# Side-chain edits in a nanobody designed against a Gemmatimonadota four-helix bundle protein

The target was a four-helix bundle protein from Gemmatimonadota, with the sequence: MLPPVAPYERLAAWRLSYRLVLGVYDATDDFPKHELYGLTSQARRAAFSVVANIAEGSAKRGGPEFRRYLDVALGSITELEVALLLARDRRYLTVESWTALERLRNHAGAVLWRLYQAISRHGHQKP

The starting binder was a 125-residue nanobody: EVQLLESGGGLVQPGGSLRLSCAASGRTYGLVQMGWFRQAPGKGREFVATIAWITGKTYYGDSVKGRFTISRDNSKNTAYLQMNSLRAEDTAVYYCAAQAGPFSKSVSESDFDYWGQGTQVTVSS

Co-folded model of the target and the binder:
């Protein structure tokens, strides 16, 4: 049988964010070459930051530490929103591609927010 | 891993239509594109069509442009190949294929990580 899945793979927020970063790489592959170290890099970095922080936070001990990483991931979701908006307004993205990515970003963000809230409600208070 | 379940092949007269389906299961969150290749008797495997899984961009082989349409339904993890205006030359085993990992615009079969068992399409007068 296949190797067991990593713990973060069981998180819907992680799976959606992974699809999101793959979509961002697909979409930015068509950006002008002069954006390689500009908007392309910034969009990819923001998208990667979401998925990486969810994974890293899930490996930390305790809810407070996990929440810190999720907070960074939530910020990266917003950073990506701005990058995609700019890409649309610069006409690097078609309306169709932008709409697909924005829908996925919104979905990933909503699930990520619910994860953050769930960890906050349970609070890992020291005895 | 990803498993691909194909359906929809068969026998059809020239000018007819068929719709192929390919459902992906397993660790599908890593898929970047899905598509079809085909292999006619005595020939090598030929690229037919792919669709970028997240953005929906489509790519077609020259021999099928204008006649075949690829689409996907992300809620069902399923890709569809609508084949219209079929010709005898379209007779082949059609293989569904899926790419995981870094997206490639290449239409090389070596870029695809998962393959279905194939579905026979026969166009016969």
């Amino acid at each position: 049988m296949l190797p067991p899945v990593a713990p973060y793979e069981r998180l819907a927020a992680w799976r959606l964010s992974y699809r999101l970063v793959l979509g961002v790489y697909d979409a930015t592959d068509d950006f002008p070459k002069h954006e390689l170290y500009g908007l392309t890099s910034q969009a990819r970095r923001a998208a990667f930051s979401v998925v990486a922080n969810i994974a890293e936070g899930s490996a930390k001990r305790g809810g407070p530490e996990f929440r810190r990483y999720l907070d960074v991931a939530l910020g990266s979701i917003t950073e990506l929103e701005v990058a995609l908006l700019l890409a649309r307004d610069r006409r690097y993205l078609t309306v169709e591609s932008w709409t697909a990515l924005e829908r996925l970003r919104n979905h990933a963000g909503a699930v990520l927010w619910r994860l953050y809230q769930a960890i906050s409600r349970h609070g890992h208070q020291k005895p | 891993e990803v498993q691909l379940l194909e359906s929809g092949g068969g026998l059809v007269q020239p000018g007819g239509s068929l719709r192929l389906s390919c459902a992906a299961s397993g660790r599908t969150y890593g898929l970047v594109q899905m598509g079809w290749f085909r292999q006619a008797p005595g020939k090598g495997r030929e690229f037919v069509a792919t669709i970028a899984w997240i953005t929906g961009k489509t790519y077609y082989g020259d021999s099928v442009k204008g006649r075949f349409t690829i689409s996907r339904d992300n809620s069902k993890n399923t890709a569809y190949l609508q084949m219209n205006s079929l010709r005898a030359e379209d007779t082949a085993v059609y293989y569904c294929a899926a790419q995981a990992g870094p997206f490639s615009k290449s239409v090389s079969e070596s870029d695809f990580d998962y393959w279905g068992q194939g579905t026979q399409v026969t166009v016969s007068s």

Residues were numbered sequentially along each chain, not by an antibody scheme. All structures and binding effects described here were computed, not measured.

The modelled site lay mainly on the target's helices. Binder CDR1 met the region around target Glu9, Trp14, Arg15, Tyr18 and Arg19. In CDR2, binder Ile54 rested against target Gly23 and Leu104, while other CDR2 and CDR3 residues faced the target's acidic Asp26 and Asp30. Each mutant was made from, and compared with, the best design so far, termed the template.

## 1. F103H

Binding was evaluated for F103H, which was predicted to neither help nor hurt. Binder Phe103, in CDR3, had packed against target Asp26. Histidine kept that contact and added a hydrogen bond to the same aspartate, but binder Thr55 lost its own bond to it. One bond may simply have replaced the other, and the edit was not retained.

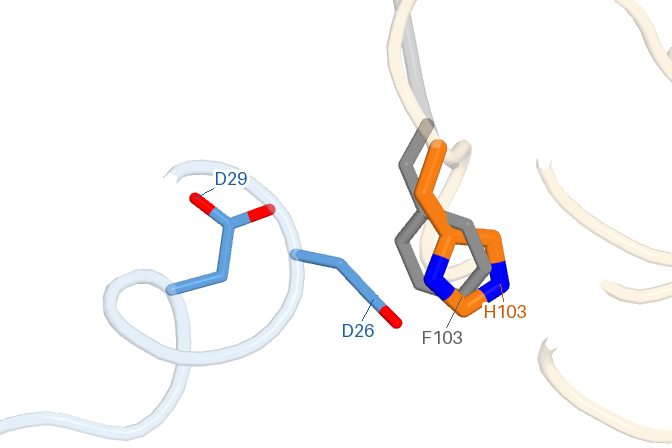
F103H beside target Asp26 and Asp29, with the old side chain in gray, the new one in orange and target residues in blue. In every panel, a dashed line is a polar contact in that particular model; the text goes by what most predictions agree on, which may be fewer bonds.

## 2. G101W+K105N

Introducing G101W+K105N into CDR3 lowered the predicted affinity. Binder Gly101 had made no consistent contact, whereas Lys105 had formed a salt bridge with target Asp30. The mutant could not be placed reliably on the target. Either the lost charge or a bulky ring at a flexible loop position could have been responsible.

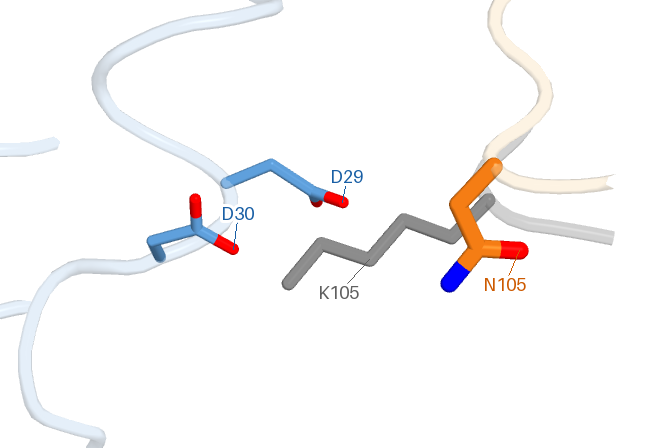
The K105N edit with target Asp29 and Asp30.

## 3. G30I

The modelled complex bearing G30I was likely no different in strength from that of the template. Like glycine, isoleucine at this CDR1 position only grazed target Tyr18 and Leu22, so its added hydrophobic surface apparently went unused. Binder Arg27 gained a salt bridge to target Glu9 without evident benefit, and the template stayed unchanged.

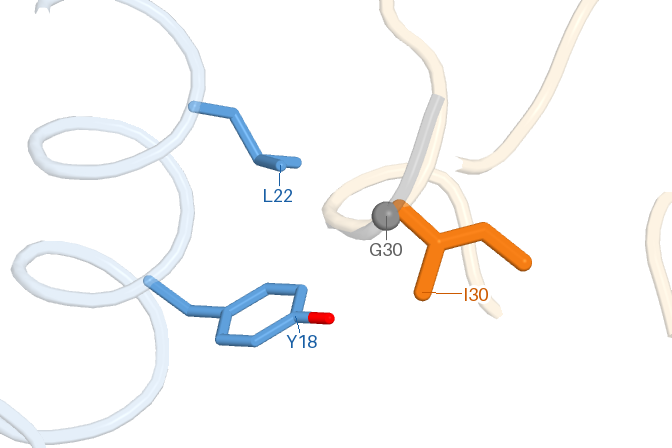
G30I next to target Tyr18 and Leu22.

## 4. K57H+F103K

Predicted affinity for the K57H+F103K mutant stayed about the same. Binder position 57, in CDR2, exchanged a salt bridge with target Asp30 for a hydrogen bond to target Ser97. Binder Lys103 preserved the packing against target Asp26 and added a salt bridge to it. The charge pair gained may have offset the one lost. Neither edit was kept.

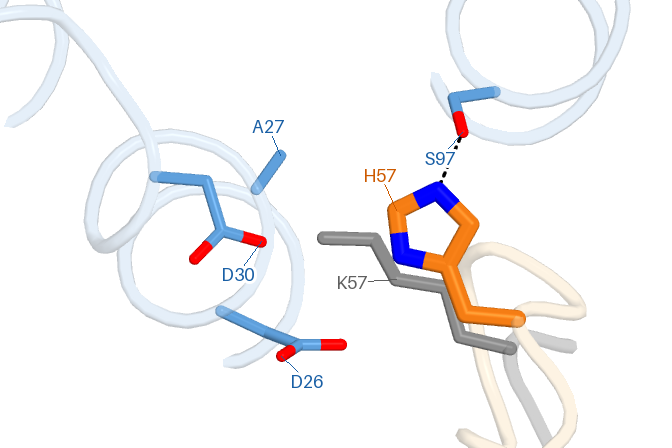
K57H among target Asp26, Ala27, Asp30 and Ser97.

## 5. R27N

In terms of predicted binding, R27N was a step backward from the template. Binder Arg27, in CDR1, had hydrogen-bonded to the backbone of target Pro3 and lain against target Val5. No dependable pose emerged for the mutant. Asparagine, shorter and uncharged, plausibly lacked the reach for this N-terminal stretch.

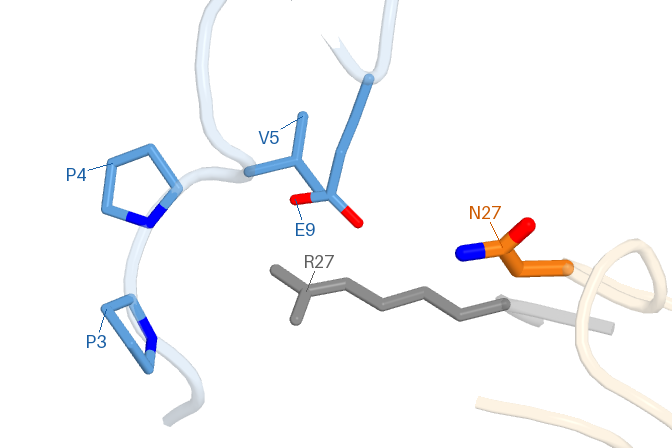
R27N with target Pro3, Pro4, Val5 and Glu9.

## 6. K57N+F103Y

K57N+F103Y was predicted to make the binder inferior to the template. The edits removed the lysine that paired with target Asp30 and added a hydroxyl to the ring beside target Asp26, leaving the binding mode uncertain. Unlike mutant 4, this one supplied no replacement positive charge, a possible explanation, although the two edits were not separated.

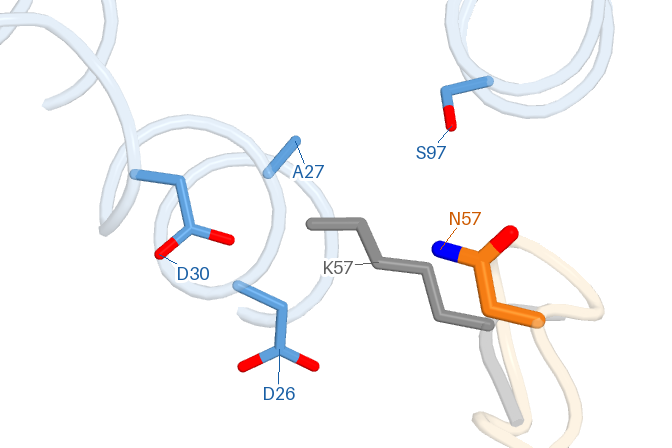
K57N near target Asp26, Ala27, Asp30 and Ser97.

## 7. Y29A+T55L

When Y29A+T55L was evaluated, it hurt computed binding. Binder Tyr29, in CDR1, had packed against target Glu9, Trp14, Arg15, Tyr18 and Arg19 and hydrogen-bonded to the glutamate. Binder Thr55, in CDR2, had hydrogen-bonded to target Asp26. Alanine removed the ring and leucine removed the threonine hydroxyl, and either loss might explain why no convincing complex was obtained.

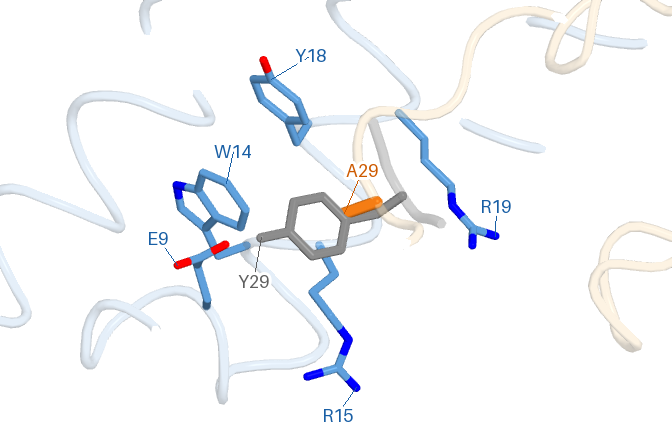
Y29A with target Glu9, Trp14, Arg15, Tyr18 and Arg19.

## 8. T55A

Introducing T55A alone lowered the binder's expected affinity. Alanine could not reproduce the threonine's hydrogen bond to target Asp26 and offered less surface for packing there, and the mutant's pose was unresolved. The result suggested that a small hydroxyl-bearing side chain suited this acidic spot.

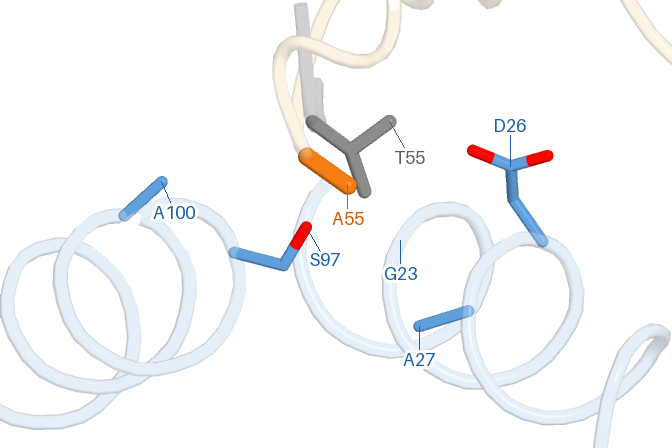
T55A with target Gly23, Asp26, Ala27, Ser97 and Ala100.

## 9. V32I

The complex bearing V32I was predicted to be looser than that of the template. Binder Val32, in CDR1, had rested against target Leu22, but the isoleucine mutant had no trustworthy placement. Since the edit added only one carbon and preserved hydrophobicity, space at this position may have been limited.

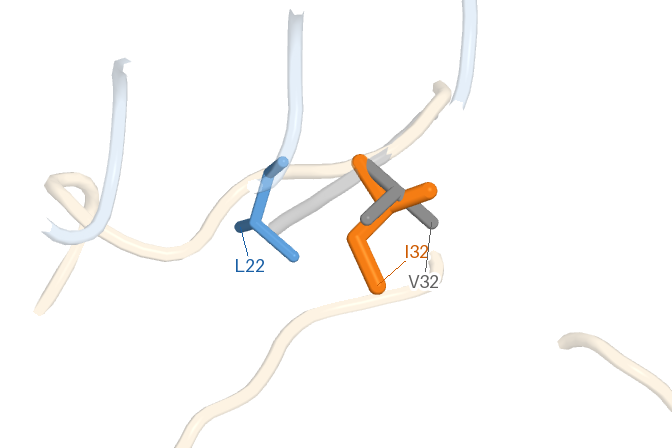
V32I opposite target Leu22.

## 10. Y29R

Predicted affinity for the Y29R mutant went down. Arginine could in principle have paired with target Glu9, but no reliable arrangement was found. The edit replaced a broadly packed ring with a flexible cation near target Arg15 and Arg19, so poorer packing and charge repulsion were both plausible causes.

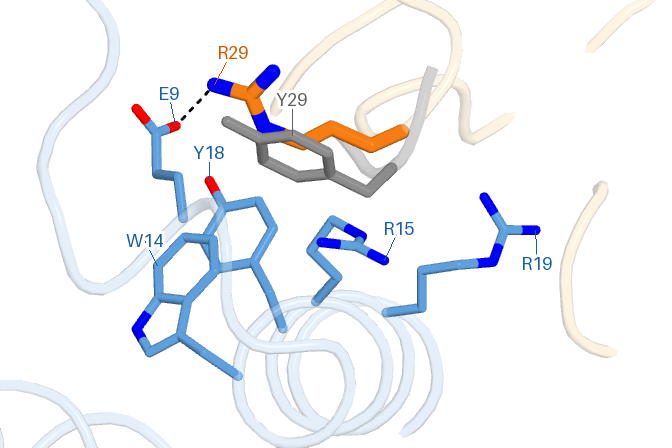
Y29R amid target Glu9, Trp14, Arg15, Tyr18 and Arg19.

## 11. V32L+I54W

For modelled binding, V32L+I54W was a setback relative to the template. Binder Val32 had contacted target Leu22, and binder Ile54 had fitted against target Gly23 and Leu104. Both replacements were larger, and their contacts could not be established. Crowding would be consistent with mutant 9, but could not be assigned to either position.

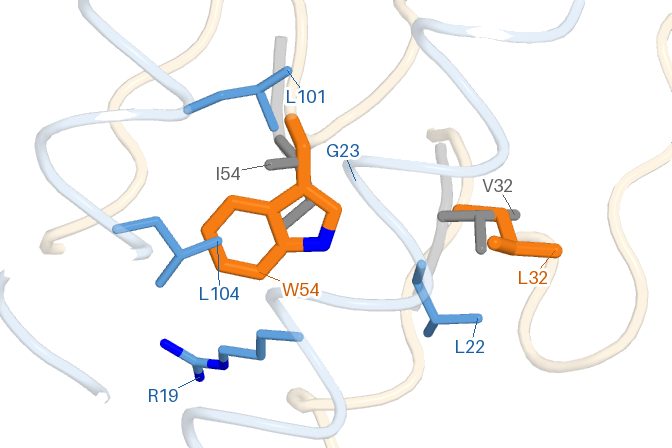
V32L+I54W with target Arg19, Leu22, Gly23, Leu101 and Leu104.

## 12. R27Q+Y29D

R27Q+Y29D left the binder inferior to the template in predicted binding. Glutamine replaced the arginine that reached target Pro3 and Val5, while aspartate replaced the aromatic ring with a short acid near target Glu9. The mutant lacked a well-defined pose. Both positions had already proved sensitive to single edits, so both may have contributed.

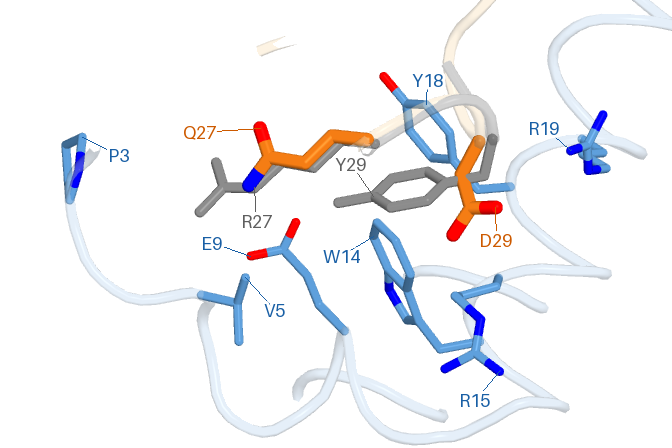
R27Q+Y29D laid onto the template's pose, with target Pro3, Val5, Glu9, Trp14, Arg15, Tyr18 and Arg19.

## 13. R27Y

Binding was computed for R27Y, which weakened it. The arginine's contacts with target Pro3 and Val5 gave way to an uncertain binding mode. As neither a small amide nor a large aromatic had substituted successfully, the position appeared to depend on arginine's charge or flexible reach. The starting design remained the template.

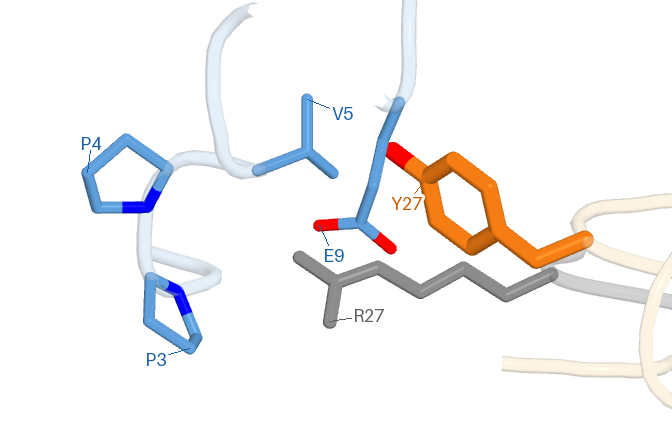
R27Y beside target Pro3, Pro4, Val5 and Glu9.

## 14. V32S

Introducing V32S into the binder raised its predicted affinity. Valine had packed against target Leu22, whereas serine made no persistent target contact, so the contacts did not explain the gain. Taken with the isoleucine and leucine mutants, the result hinted that a smaller or more polar residue let the surrounding loops settle better. This mutant became the template.

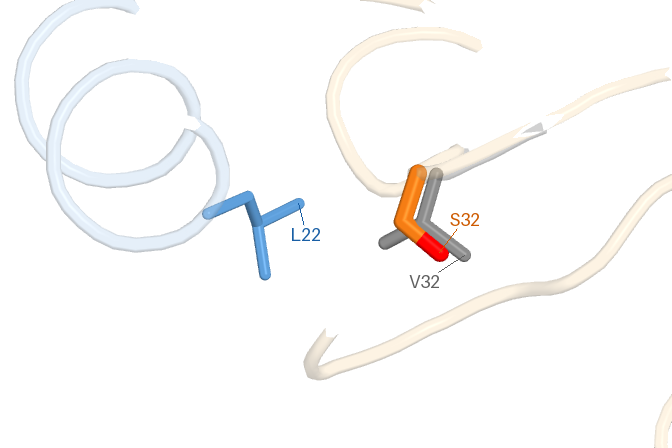
V32S with target Leu22.

## 15. Y29F+G30I

The modelled complex bearing Y29F+G30I was likely tighter than that of the template. Binder Phe29 gave up the hydrogen bond to target Glu9 and packed against it instead, while still contacting target Trp14, Arg15, Tyr18 and Arg19. Binder Ile30 now packed against target Tyr18, which glycine had only brushed. Binder Arg27 traded its bond to the target Pro3 backbone for a salt bridge with target Glu9.

The ring at position 29 thus seemed to matter more than its hydroxyl. G30I alone had produced the same salt bridge without a gain, but on the earlier template, so the benefit could have come from either edit or their combination. Both were carried forward.

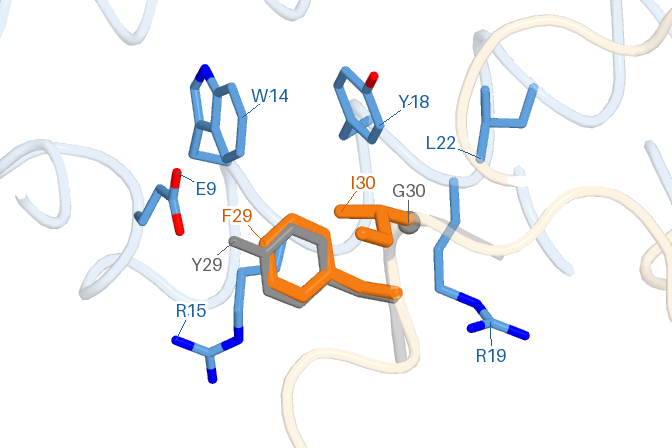
Y29F+G30I with target Glu9, Trp14, Arg15, Tyr18, Arg19 and Leu22.

## 16. G101P

Predicted affinity for the G101P mutant went down sharply. Binder Gly101 had only skimmed target Tyr18 and Leu22. Proline packed against that leucine, but neighbouring binder Pro102 lost its contact with target Tyr25. Two consecutive prolines probably constrained CDR3 unfavourably, and a need for glycine's small size or flexibility would also fit mutant 2. The edit was discarded.

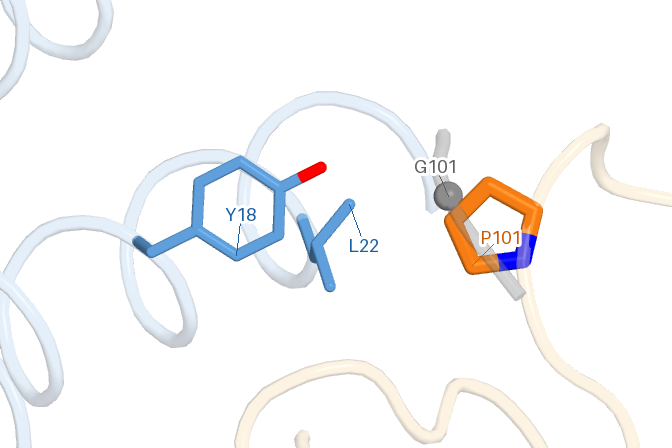
G101P near target Tyr18 and Leu22.

## 17. W53L+S104R

In terms of predicted binding, W53L+S104R was an improvement over the template. Binder Trp53, in CDR2, had made marginal contact with target Arg19, and leucine made no stable contact. Neither serine nor arginine at CDR3 position 104 engaged the target consistently, so direct contacts left the gain unexplained. Reduced bulk or added positive charge near the acidic patch might have helped. Both edits entered the template.

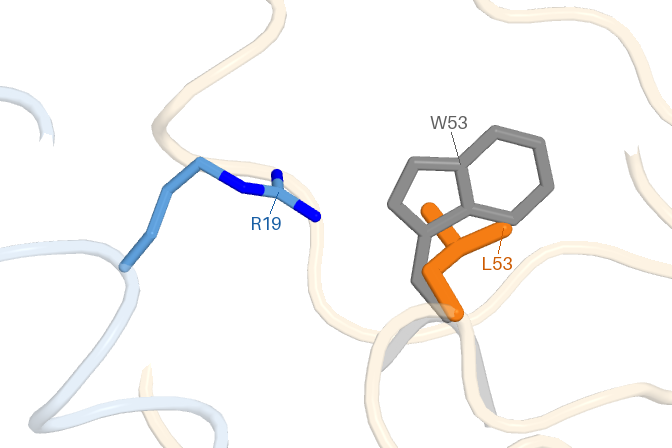
W53L beside target Arg19.

## 18. F29T+K57N

F29T+K57N was expected to make the binder far inferior to the template. Binder Phe29 had filled the patch around target Trp14 and Tyr18. Binder Lys57 had by then formed salt bridges with target Asp26 and Asp30, as well as a hydrogen bond to the Asp26 backbone. The mutant could not be positioned with confidence, perhaps because both ends of the interface were weakened together. Neither edit was adopted.

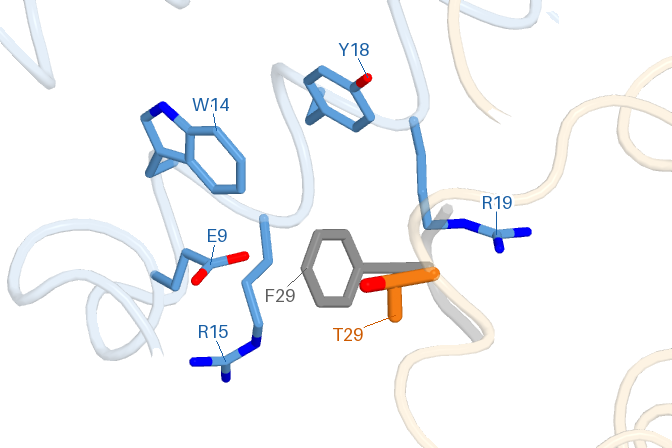
F29T with target Glu9, Trp14, Arg15, Tyr18 and Arg19.

## The final design and the preferences of the target

The best design was mutant 17, which carried Y29F+G30I+V32S+W53L+S104R relative to the start: EVQLLESGGGLVQPGGSLRLSCAASGRTFILSQMGWFRQAPGKGREFVATIALITGKTYYGDSVKGRFTISRDNSKNTAYLQMNSLRAEDTAVYYCAAQAGPFRKSVSESDFDYWGQGTQVTVSS

Its predicted binding was far better than that of the starting design, although the interface was modelled with only moderate confidence.

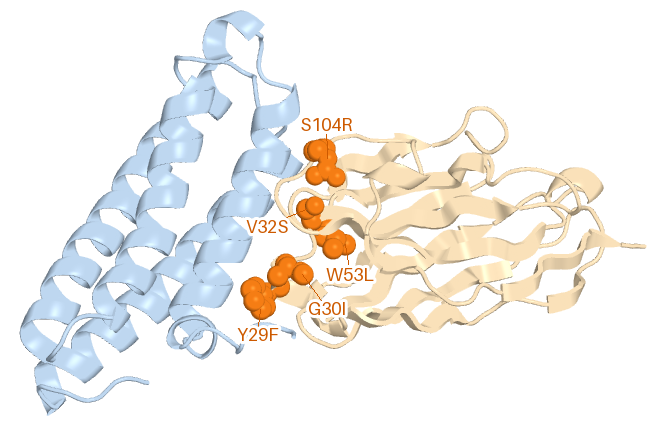
The whole final complex, with the target in pale blue, the binder in pale orange and side chains that differ from the start as orange spheres.

In CDR1, the predictions favoured an aromatic ring at binder position 29, packed among target Glu9, Trp14, Arg15, Tyr18 and Arg19. The best arrangement combined Phe29 with Ile30 against target Tyr18 and Arg27 paired with target Glu9. In CDR2, they favoured keeping aliphatic Ile54 against target Leu22, Gly23 and Leu104, the Thr55 hydroxyl at target Asp26, and the positive charge of Lys57 at target Asp26 and Asp30. In CDR3, binder Pro102 and Phe103 covered target Tyr25, and position 103 had tolerated histidine, or lysine alongside K57H. Gains also came from residues without steady target contact, namely Ser32 and the Leu53 and Arg104 pair.

The predictions argued against non-aromatic residues at binder position 29, asparagine or tyrosine at 27, side chains larger than valine at 32, loss of the hydroxyl at 55 and proline at 101. Tryptophan at 54 or 101 and uncompensated loss of Lys57 or Lys105 also appeared unfavourable, although that evidence came only from paired edits.